# Side-chain requirements for a minibinder against a bacterial protein-tyrosine-phosphatase

The site chosen on this bacterial protein-tyrosine-phosphatase posed a mixed chemical problem. Aromatic rings and prolines offered surfaces for packing, but they lay among acidic and basic side chains, which are costly to shield from water without a suitable partner. The starting design was a helical minibinder of 70 residues. All structures and outcomes described here were computed, and none was measured.

Target sequence: MKKILFVCHGNICRSAMAEFIMKDLVKKEGMEDQFYIESAATSTEEIGNDIYPPAKQKLREKGVPFTRHYARQVTKKDYKLFDVILLMDANNQRNIKHIIPNNPDHKIHLLLDGKNIADPWYTDDFETAYQDILKGCQTWLDRLVWEK

Starting binder sequence: QRAADFYREMYAKDPELVLEAFRRHLRWLRLEADPDDPEDRARIEEKEREVRLHERAQRDPEALRALLRQ

The two are predicted to dock like this:
């Protein structure tokens, strides 16, 4: 079983979208039972809150199923529990170190190599965020299946 | 808890855009709220407090410094 944690600033837009997009991808490939997928935030600002409404609207538009979400902050235990931790941008990379200061097993990466995924809470551009997240999820799914 | 580094970067680029993002979030919460659901009312009240905090930060440099220190 592969355990994936998606992380962004608030866990109501990018990482929440990534969680449900990846869940849909693995289900469509018949591999749902081979993956454990969650998401979390570097901050505490949205703890307990659902997916941001325009993010839900984008997921519905793309036919991606989702359930009631409860935003949470990433913990030190998450480093032990998850096999890979996927961040949305450089700000996430900086801020996660306040909680998980070391990456000795090389588990922490950007979701999209060489690119920040812009925060649609700020940009109001959920289509670009969706496309970037989908590309990163497809790439990582191929890597994780192929490596095992 | 606050992610001060995130807001510091965004305020340096365009402080009005930060406030607009909070106001947009409040509008969405109001649009999707069930008026009989106390959790939805509580989320709206919390977001209203956040909007007022950032409105003060636009007007008052000391309020902005306090916001960015969190």
């Amino acid at each position: 079983m592969k355990k994936i944690l998606f992380v962004c600033h608030g866990n109501i837009c990018r990482s929440a979208m990534a969680e449900f997009i990846m869940k849909d991808l693995v289900k469509k490939e018949g591999m749902e039972d081979q993956f454990y997928i969650e998401s979390a935030a570097t901050s505490t600002e949205e703890i307990g809150n659902d997916i941001y409404p325009p993010a839900k609207q984008k997921l519905r538009e793309k036919g991606v199923p989702f359930t009631r979400h409860y935003a949470r902050q990433v913990t030190k235990k998450d480093y032990k529990l998850f096999d890979v931790i996927l961040l949305m941008d450089a700000n996430n990379q900086r801020n996660i170190k306040h909680i998980i200061p070391n990456n000795p097993d090389h588990k922490i990466h950007l979701l999209l190599d060489g690119k920040n995924i812009a925060d649609p809470w700020y940009t109001d551009d959920f289509e670009t965020a969706y496309q970037d997240i989908l590309k990163g999820c497809q790439t990582w799914l191929d890597r994780l299946v192929w490596e095992k | 808890q606050r992610a001060a580094d995130f807001y510091r970067e965004m305020y340096a680029k365009d402080p009005e855009l930060v406030l607009e993002a909070f106001r947009r979030h409040l509008r969405w919460l109001r649009l999707e709220a069930d008026p009989d659901d106390p959790e939805d009312r509580a989320r709206i009240e919390e977001k209203e407090r956040e909007v007022r905090l950032h409105e003060r930060a636009q007007r008052d440099p000391e309020a902005l410094r306090a916001l960015l220190r969190q």

Each variant was compared with the reference, the best design up to that point, which was initially the starting binder.

## 1. Positions 22 and 24

The first variant had leucine in place of Phe22 and serine in place of Arg24, both in binder helix 2. Phe22 had packed against target Trp121, while Arg24 had formed a salt bridge with target Asp124 and hydrogen bonds to the backbone of Trp121 and Tyr122. The pair was predicted to be severely damaging, and no reliable binding geometry emerged. Leucine lacks a flat ring and serine lacks arginine's charge and reach, so either could have been responsible.

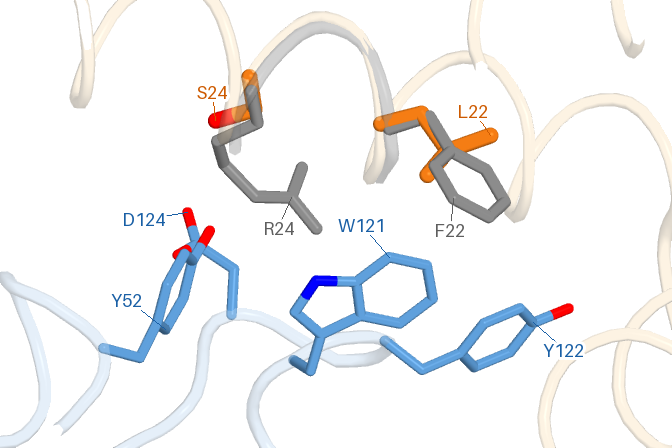
Leu22 and Ser24 overlaid on the reference pose near target Trp121, Tyr122 and Asp124, with old side chains gray, new ones orange and target residues blue. Throughout, dashed lines are the polar contacts of just the one model drawn; a bond that most other predictions lack is treated as absent in the text.

## 2. Position 3

Helix 1 received asparagine in place of Ala3, which had only grazed target Glu45. Predicted affinity was essentially unchanged. Asn3 packed against Glu45, but the added contact apparently offered little, and the change was not retained.

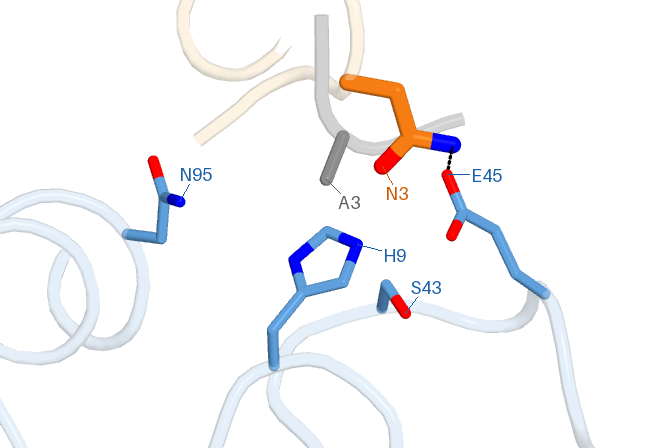
Asparagine in place of Ala3, with target His9, Ser43, Glu45 and Asn95.

## 3. Position 32

Isoleucine was introduced in place of Glu32, a helix 2 residue that had rested on target Pro53 and formed a salt bridge with Lys56. The modelled interaction became far weaker, with no dependable pose. A branched hydrocarbon cannot pair with lysine and is less favorable in a helix, either of which may have mattered.

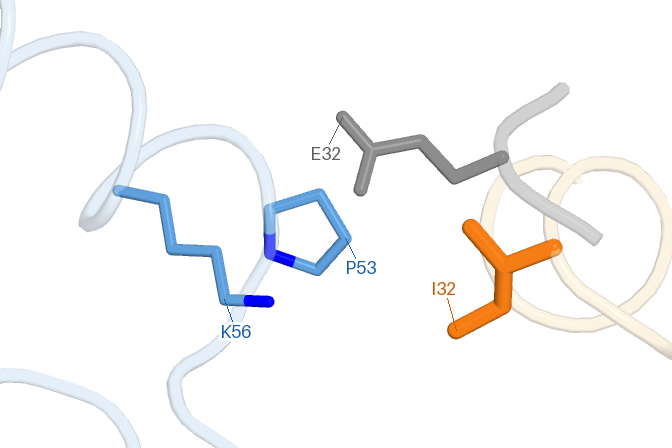
Isoleucine in place of Glu32, beside target Pro53 and Lys56.

## 4. Positions 3 and 7

This variant combined lysine in place of Ala3 with tryptophan in place of Tyr7. Ala3 had brushed target Glu45, whereas Tyr7 had packed on it and donated a hydrogen bond. The changes were predicted to be tolerated, without displacing the reference. Lys3 packed on Glu45, and Trp7 made only glancing contact with Glu45 and Tyr122. The hydrogen bond thus seemed dispensable, unless the lysine compensated for its loss.

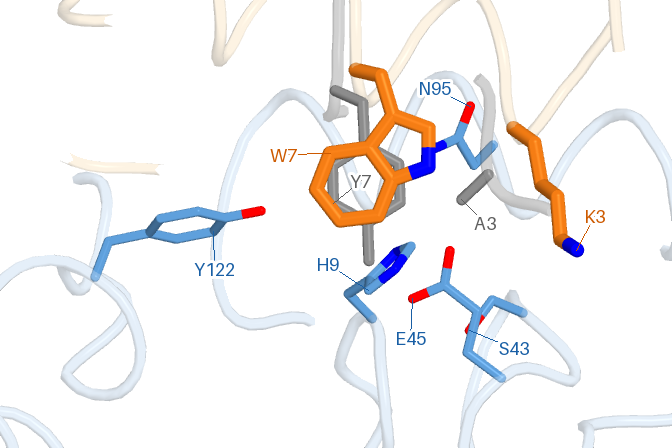
Lys3 and Trp7 with their predecessors, near target His9, Glu45 and Tyr122.

## 5. Positions 21 and 32

Next came serine in place of Ala21, which had nestled against target Trp121 and Tyr122, and threonine in place of Glu32, the partner of target Pro53 and Lys56. Predicted affinity fell sharply, and the binder could not be placed with certainty. Threonine removed the glutamate, as isoleucine had, which might have sufficed; the effect of a hydroxyl beside the aromatic rings could not be separated.

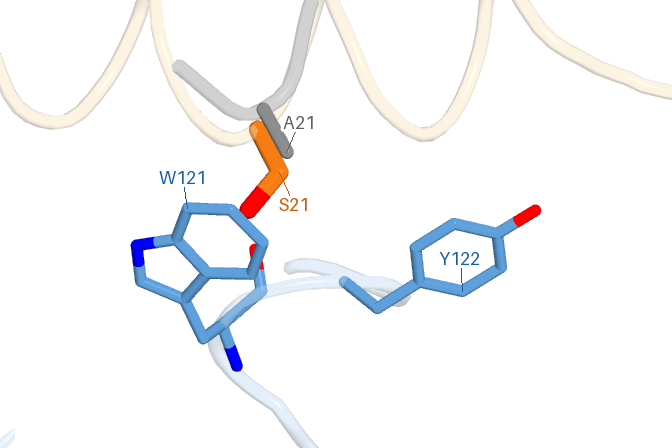
Serine in place of Ala21, overlaid on the reference pose beside target Trp121 and Tyr122.

## 6. Position 32

Asparagine was tested alone in place of Glu32, the residue contacting target Pro53 and Lys56. This was predicted to weaken binding greatly and left the pose unresolved. Polarity alone appeared insufficient: all three replacements were neutral, lacked glutamate's reach and were poorer helix formers.

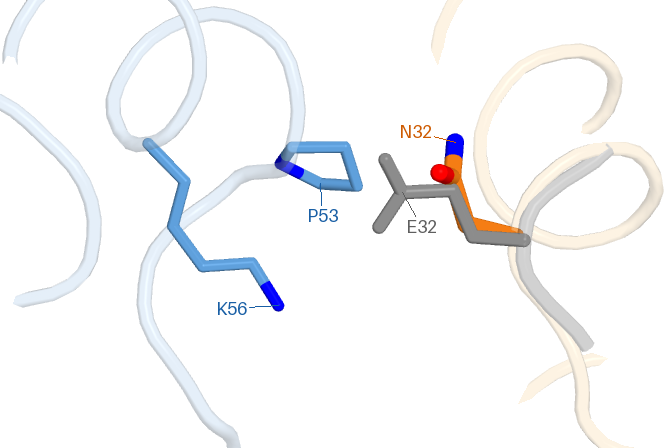
Asparagine in place of Glu32, overlaid on the reference pose near target Pro53 and Lys56.

## 7. Position 43

Helix 3 received lysine in place of Arg43, which had hydrogen-bonded to target Asn49 while lying near the like-charged Arg68. The modelled interaction held steady, and the reference was kept. Lys43 remained near Arg68 but lost the hydrogen bond. The salt bridge from binder Glu32 to target Lys56 also disappeared, suggesting that this bridge alone did not explain the sensitivity of position 32.

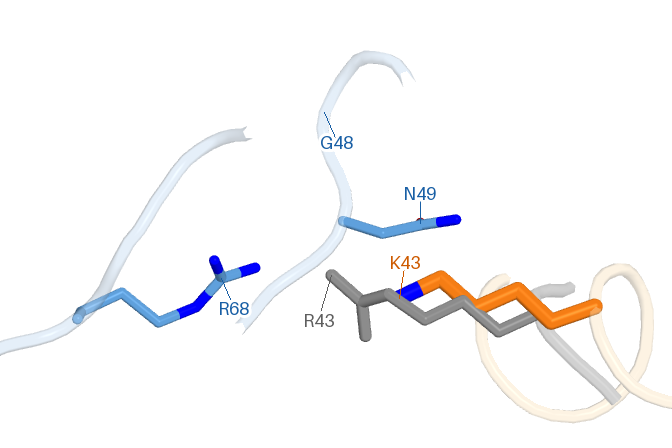
Lysine in place of Arg43, with target Gly48, Asn49 and Arg68.

## 8. Position 21

The sole change was methionine in place of Ala21, whose methyl group had packed against target Trp121 and Tyr122. It was predicted to be highly damaging, and no convincing complex formed in the model. The rings probably left too little room for a long side chain, even a hydrophobic one.

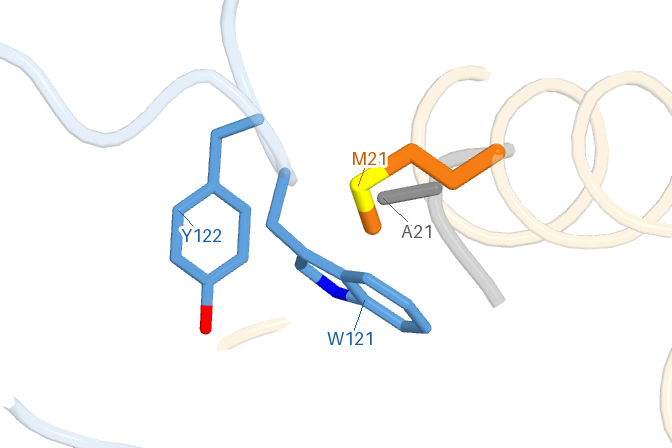
Methionine in place of Ala21, beside target Trp121 and Tyr122.

## 9. Positions 6 and 25

This variant carried tyrosine in place of Phe6 and phenylalanine in place of His25. In helix 1, Phe6 had packed on target His9; in helix 2, His25 had packed on target Tyr52 and hydrogen-bonded to Trp121. Predicted affinity dropped steeply. Nevertheless, Tyr6 touched His9, Asn91 and Tyr122 and hydrogen-bonded to Asp119, while Phe25 packed among Ile12, Tyr52 and Trp121. The lost histidine hydrogen bond was a plausible cause, although this variant alone could not establish it.

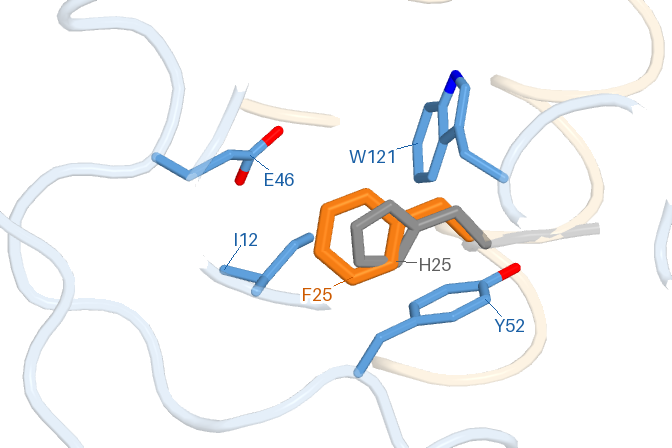
Phenylalanine in place of His25, with target Ile12, Glu46, Tyr52 and Trp121.

## 10. Position 6

Tyrosine in place of Phe6, the ring resting on target His9, was then examined alone. The change was predicted to strengthen binding, and this variant became the reference. Tyr6 packed against His9, Asn91, Asp119 and Trp121 and hydrogen-bonded to Asp119. Binder Tyr7 also gained contact with Trp121, and binder Asp14 gained a backbone hydrogen bond to Tyr122. The hydroxyl probably supplied a partner for the carboxylate while preserving ring packing. By comparison, the loss in variant 9 pointed to Phe25.

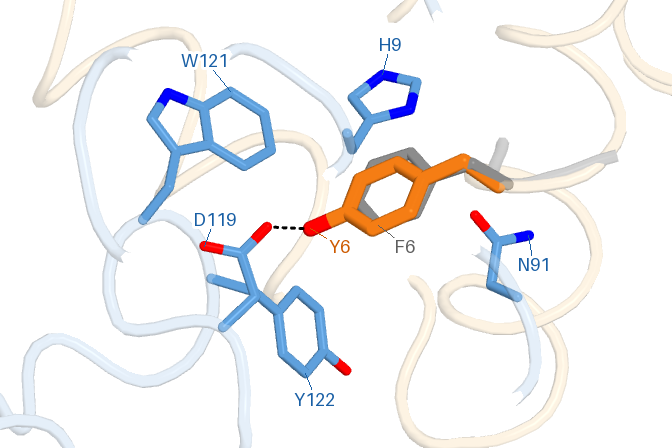
Tyrosine in place of Phe6, with target His9, Asn91, Asp119, Trp121 and Tyr122.

## 11. Positions 18 and 25

The Tyr6 reference received leucine in place of Val18 and phenylalanine in place of His25. Val18 had scarcely reached target Tyr122, whereas His25 had packed on Tyr52 and Trp121 and hydrogen-bonded to the latter. The modelled interaction weakened drastically, leaving no trustworthy pose. This agreed with a need for a hydrogen-bonding ring at position 25, although Leu18 may have contributed.

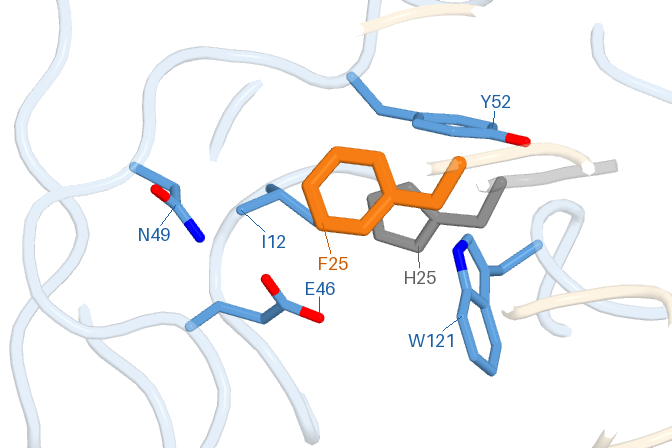
Phenylalanine in place of His25, near target Ile12, Asn49, Tyr52 and Trp121.

## 12. Positions 2 and 43

Glutamine in place of Arg2 was paired with leucine in place of Arg43. Arg2 had lain against target Asn95 and His98, and Arg43 had hydrogen-bonded to Asn49 near Arg68. Predicted affinity fell, and the reference stood. Gln2 packed instead on target Ser43, Leu43 hardly reached Asn49, and the backbone hydrogen bond between binder Asp14 and target Tyr122 was lost. Long basic side chains may have suited these positions better, but the two effects were inseparable.

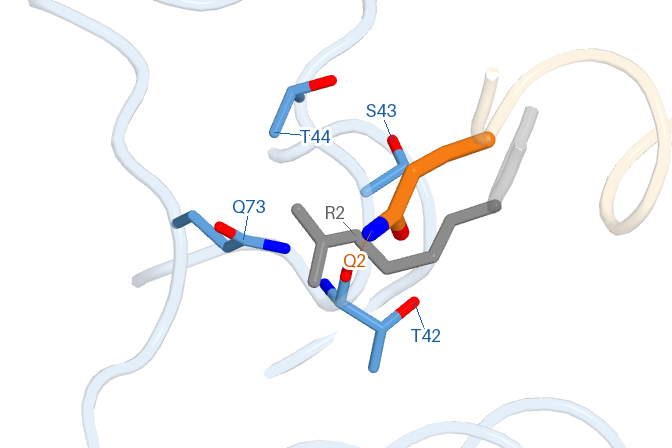
Glutamine in place of Arg2, with the reference overlaid on the variant's pose near target Thr42, Ser43, Thr44 and Gln73.

## 13. Position 24

Histidine was introduced in place of Arg24, which had engaged target Asp124 and the backbone of Trp121 and Tyr122. By itself, this change was predicted to be severely damaging, with no well-defined pose. Shorter and largely neutral, histidine presumably could not serve both the carboxylate and the backbone as arginine had.

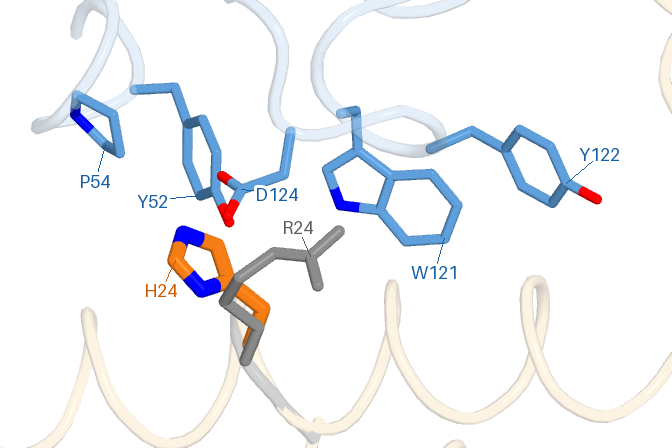
Histidine in place of Arg24, overlaid on the reference pose near target Trp121, Tyr122 and Asp124.

## 14. Positions 9 and 24

Here aspartate in place of Glu9 accompanied tyrosine in place of Arg24. Glu9, in helix 1, had formed a salt bridge with target Arg94, and Arg24 had held Asp124 and the nearby backbone. The combination was predicted to weaken binding substantially, and the binder's placement was uncertain. Losing the arginine again offered a sufficient explanation, leaving the effect of the shorter acid unknown.

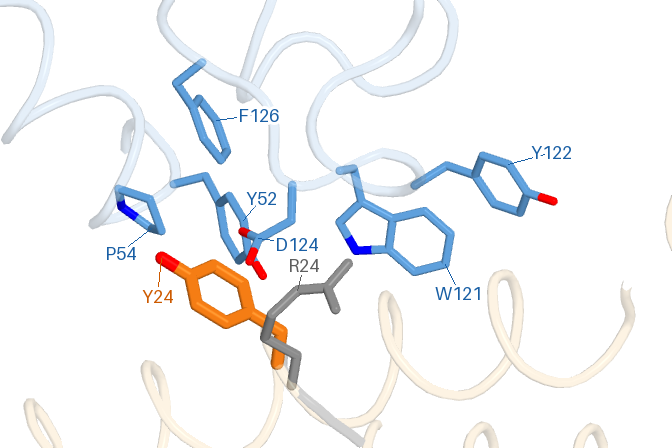
Tyrosine in place of Arg24, overlaid on the reference pose near target Trp121, Tyr122, Asp124 and Phe126.

## 15. Position 10

Helix 1 received tyrosine in place of Met10, which had packed on target Tyr122. The change was predicted to be tolerated and was not carried forward. Tyr10 kept that contact, and binder Tyr6, Tyr7 and Ala21 gained packing on Tyr122, but Asp14 lost its backbone hydrogen bond to it. These effects may have cancelled.

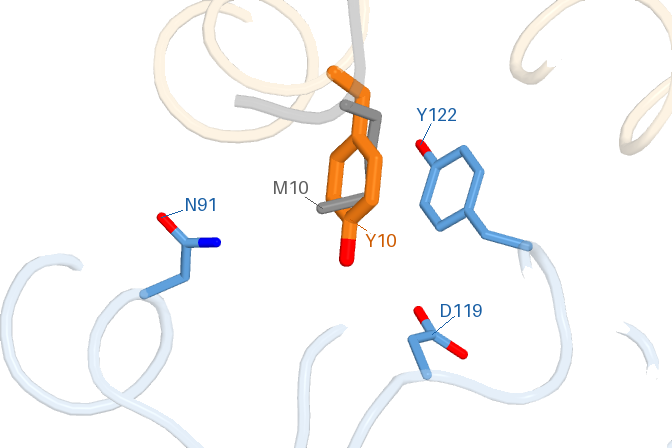
Tyrosine in place of Met10, with target Asn91, Asp119 and Tyr122.

## 16. Positions 17 and 50

Lysine in place of Leu17 was combined with arginine in place of Glu50. Leu17, in helix 2, had packed on target Tyr122; Glu50, in helix 3, had no persistent target contact in the reference. Predicted affinity rose, and both changes were retained. Lys17 still packed on Tyr122, presumably through its hydrocarbon segment, while Arg50 lay against target Glu45 and formed a salt bridge with it. Charge reversal near the acidic Glu45 and Glu46 was a plausible explanation, although neither change was tested alone.

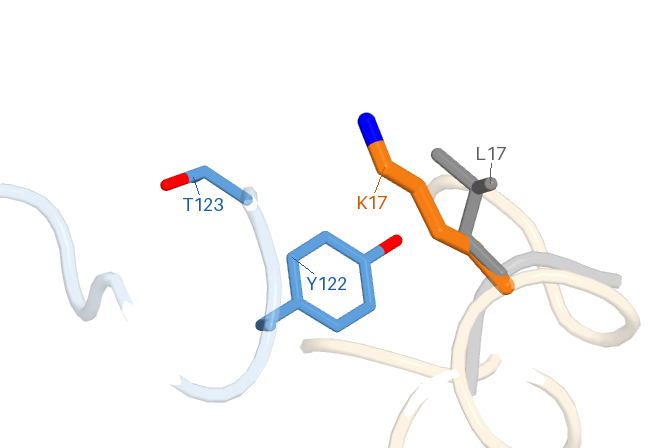
Lysine in place of Leu17, beside target Tyr122 and Thr123.

## The final design and the preferences of the site

Variant 16 was the best overall, carrying Tyr6, Lys17 and Arg50. Its interface was modelled with confidence, and it was predicted to bind far more strongly than the starting design.

Final binder sequence: QRAADYYREMYAKDPEKVLEAFRRHLRWLRLEADPDDPEDRARIEEKERRVRLHERAQRDPEALRALLRQ

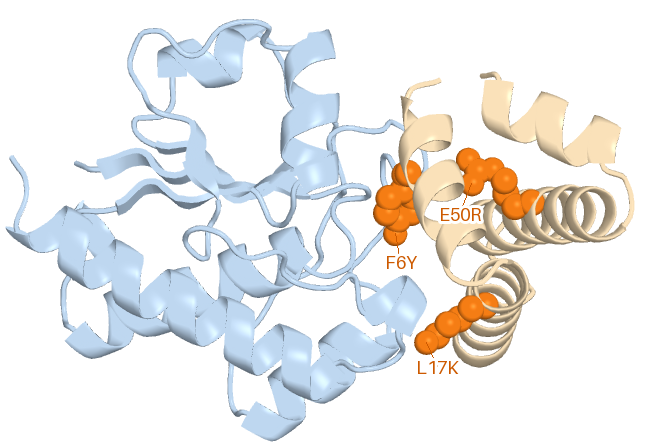
The final complex, with the target pale blue, the binder pale orange and side chains that differed from the start as orange spheres.

The predictions favored an interface centered on binder helix 2 and target Trp121, Tyr122 and Asp124. It called for a small alanine at position 21, arginine at 24 and, from paired changes, a hydrogen-bonding histidine at 25. Glutamate was preferred at 32, although the final model showed only its packing on Pro53, so the contacts did not fully explain why. Binder Phe22 on Trp121 and Trp28 on Tyr52, Pro53, Pro54 and Gln57 supplied aromatic packing whose individual value was not tested.

Around this center, the predictions favored tyrosine at position 6 for target Asp119, and Lys17 together with Arg50, the latter pairing with Glu45. Binder Glu9 and Lys47 remained matched to target Arg94 and Glu46. Positions 3, 7 and 10 had some latitude, and 43 accepted lysine. The changes to avoid were bulk at 21, neutral replacements at 24 or 32, phenylalanine at 25, and the joint removal of the basic side chains at 2 and 43.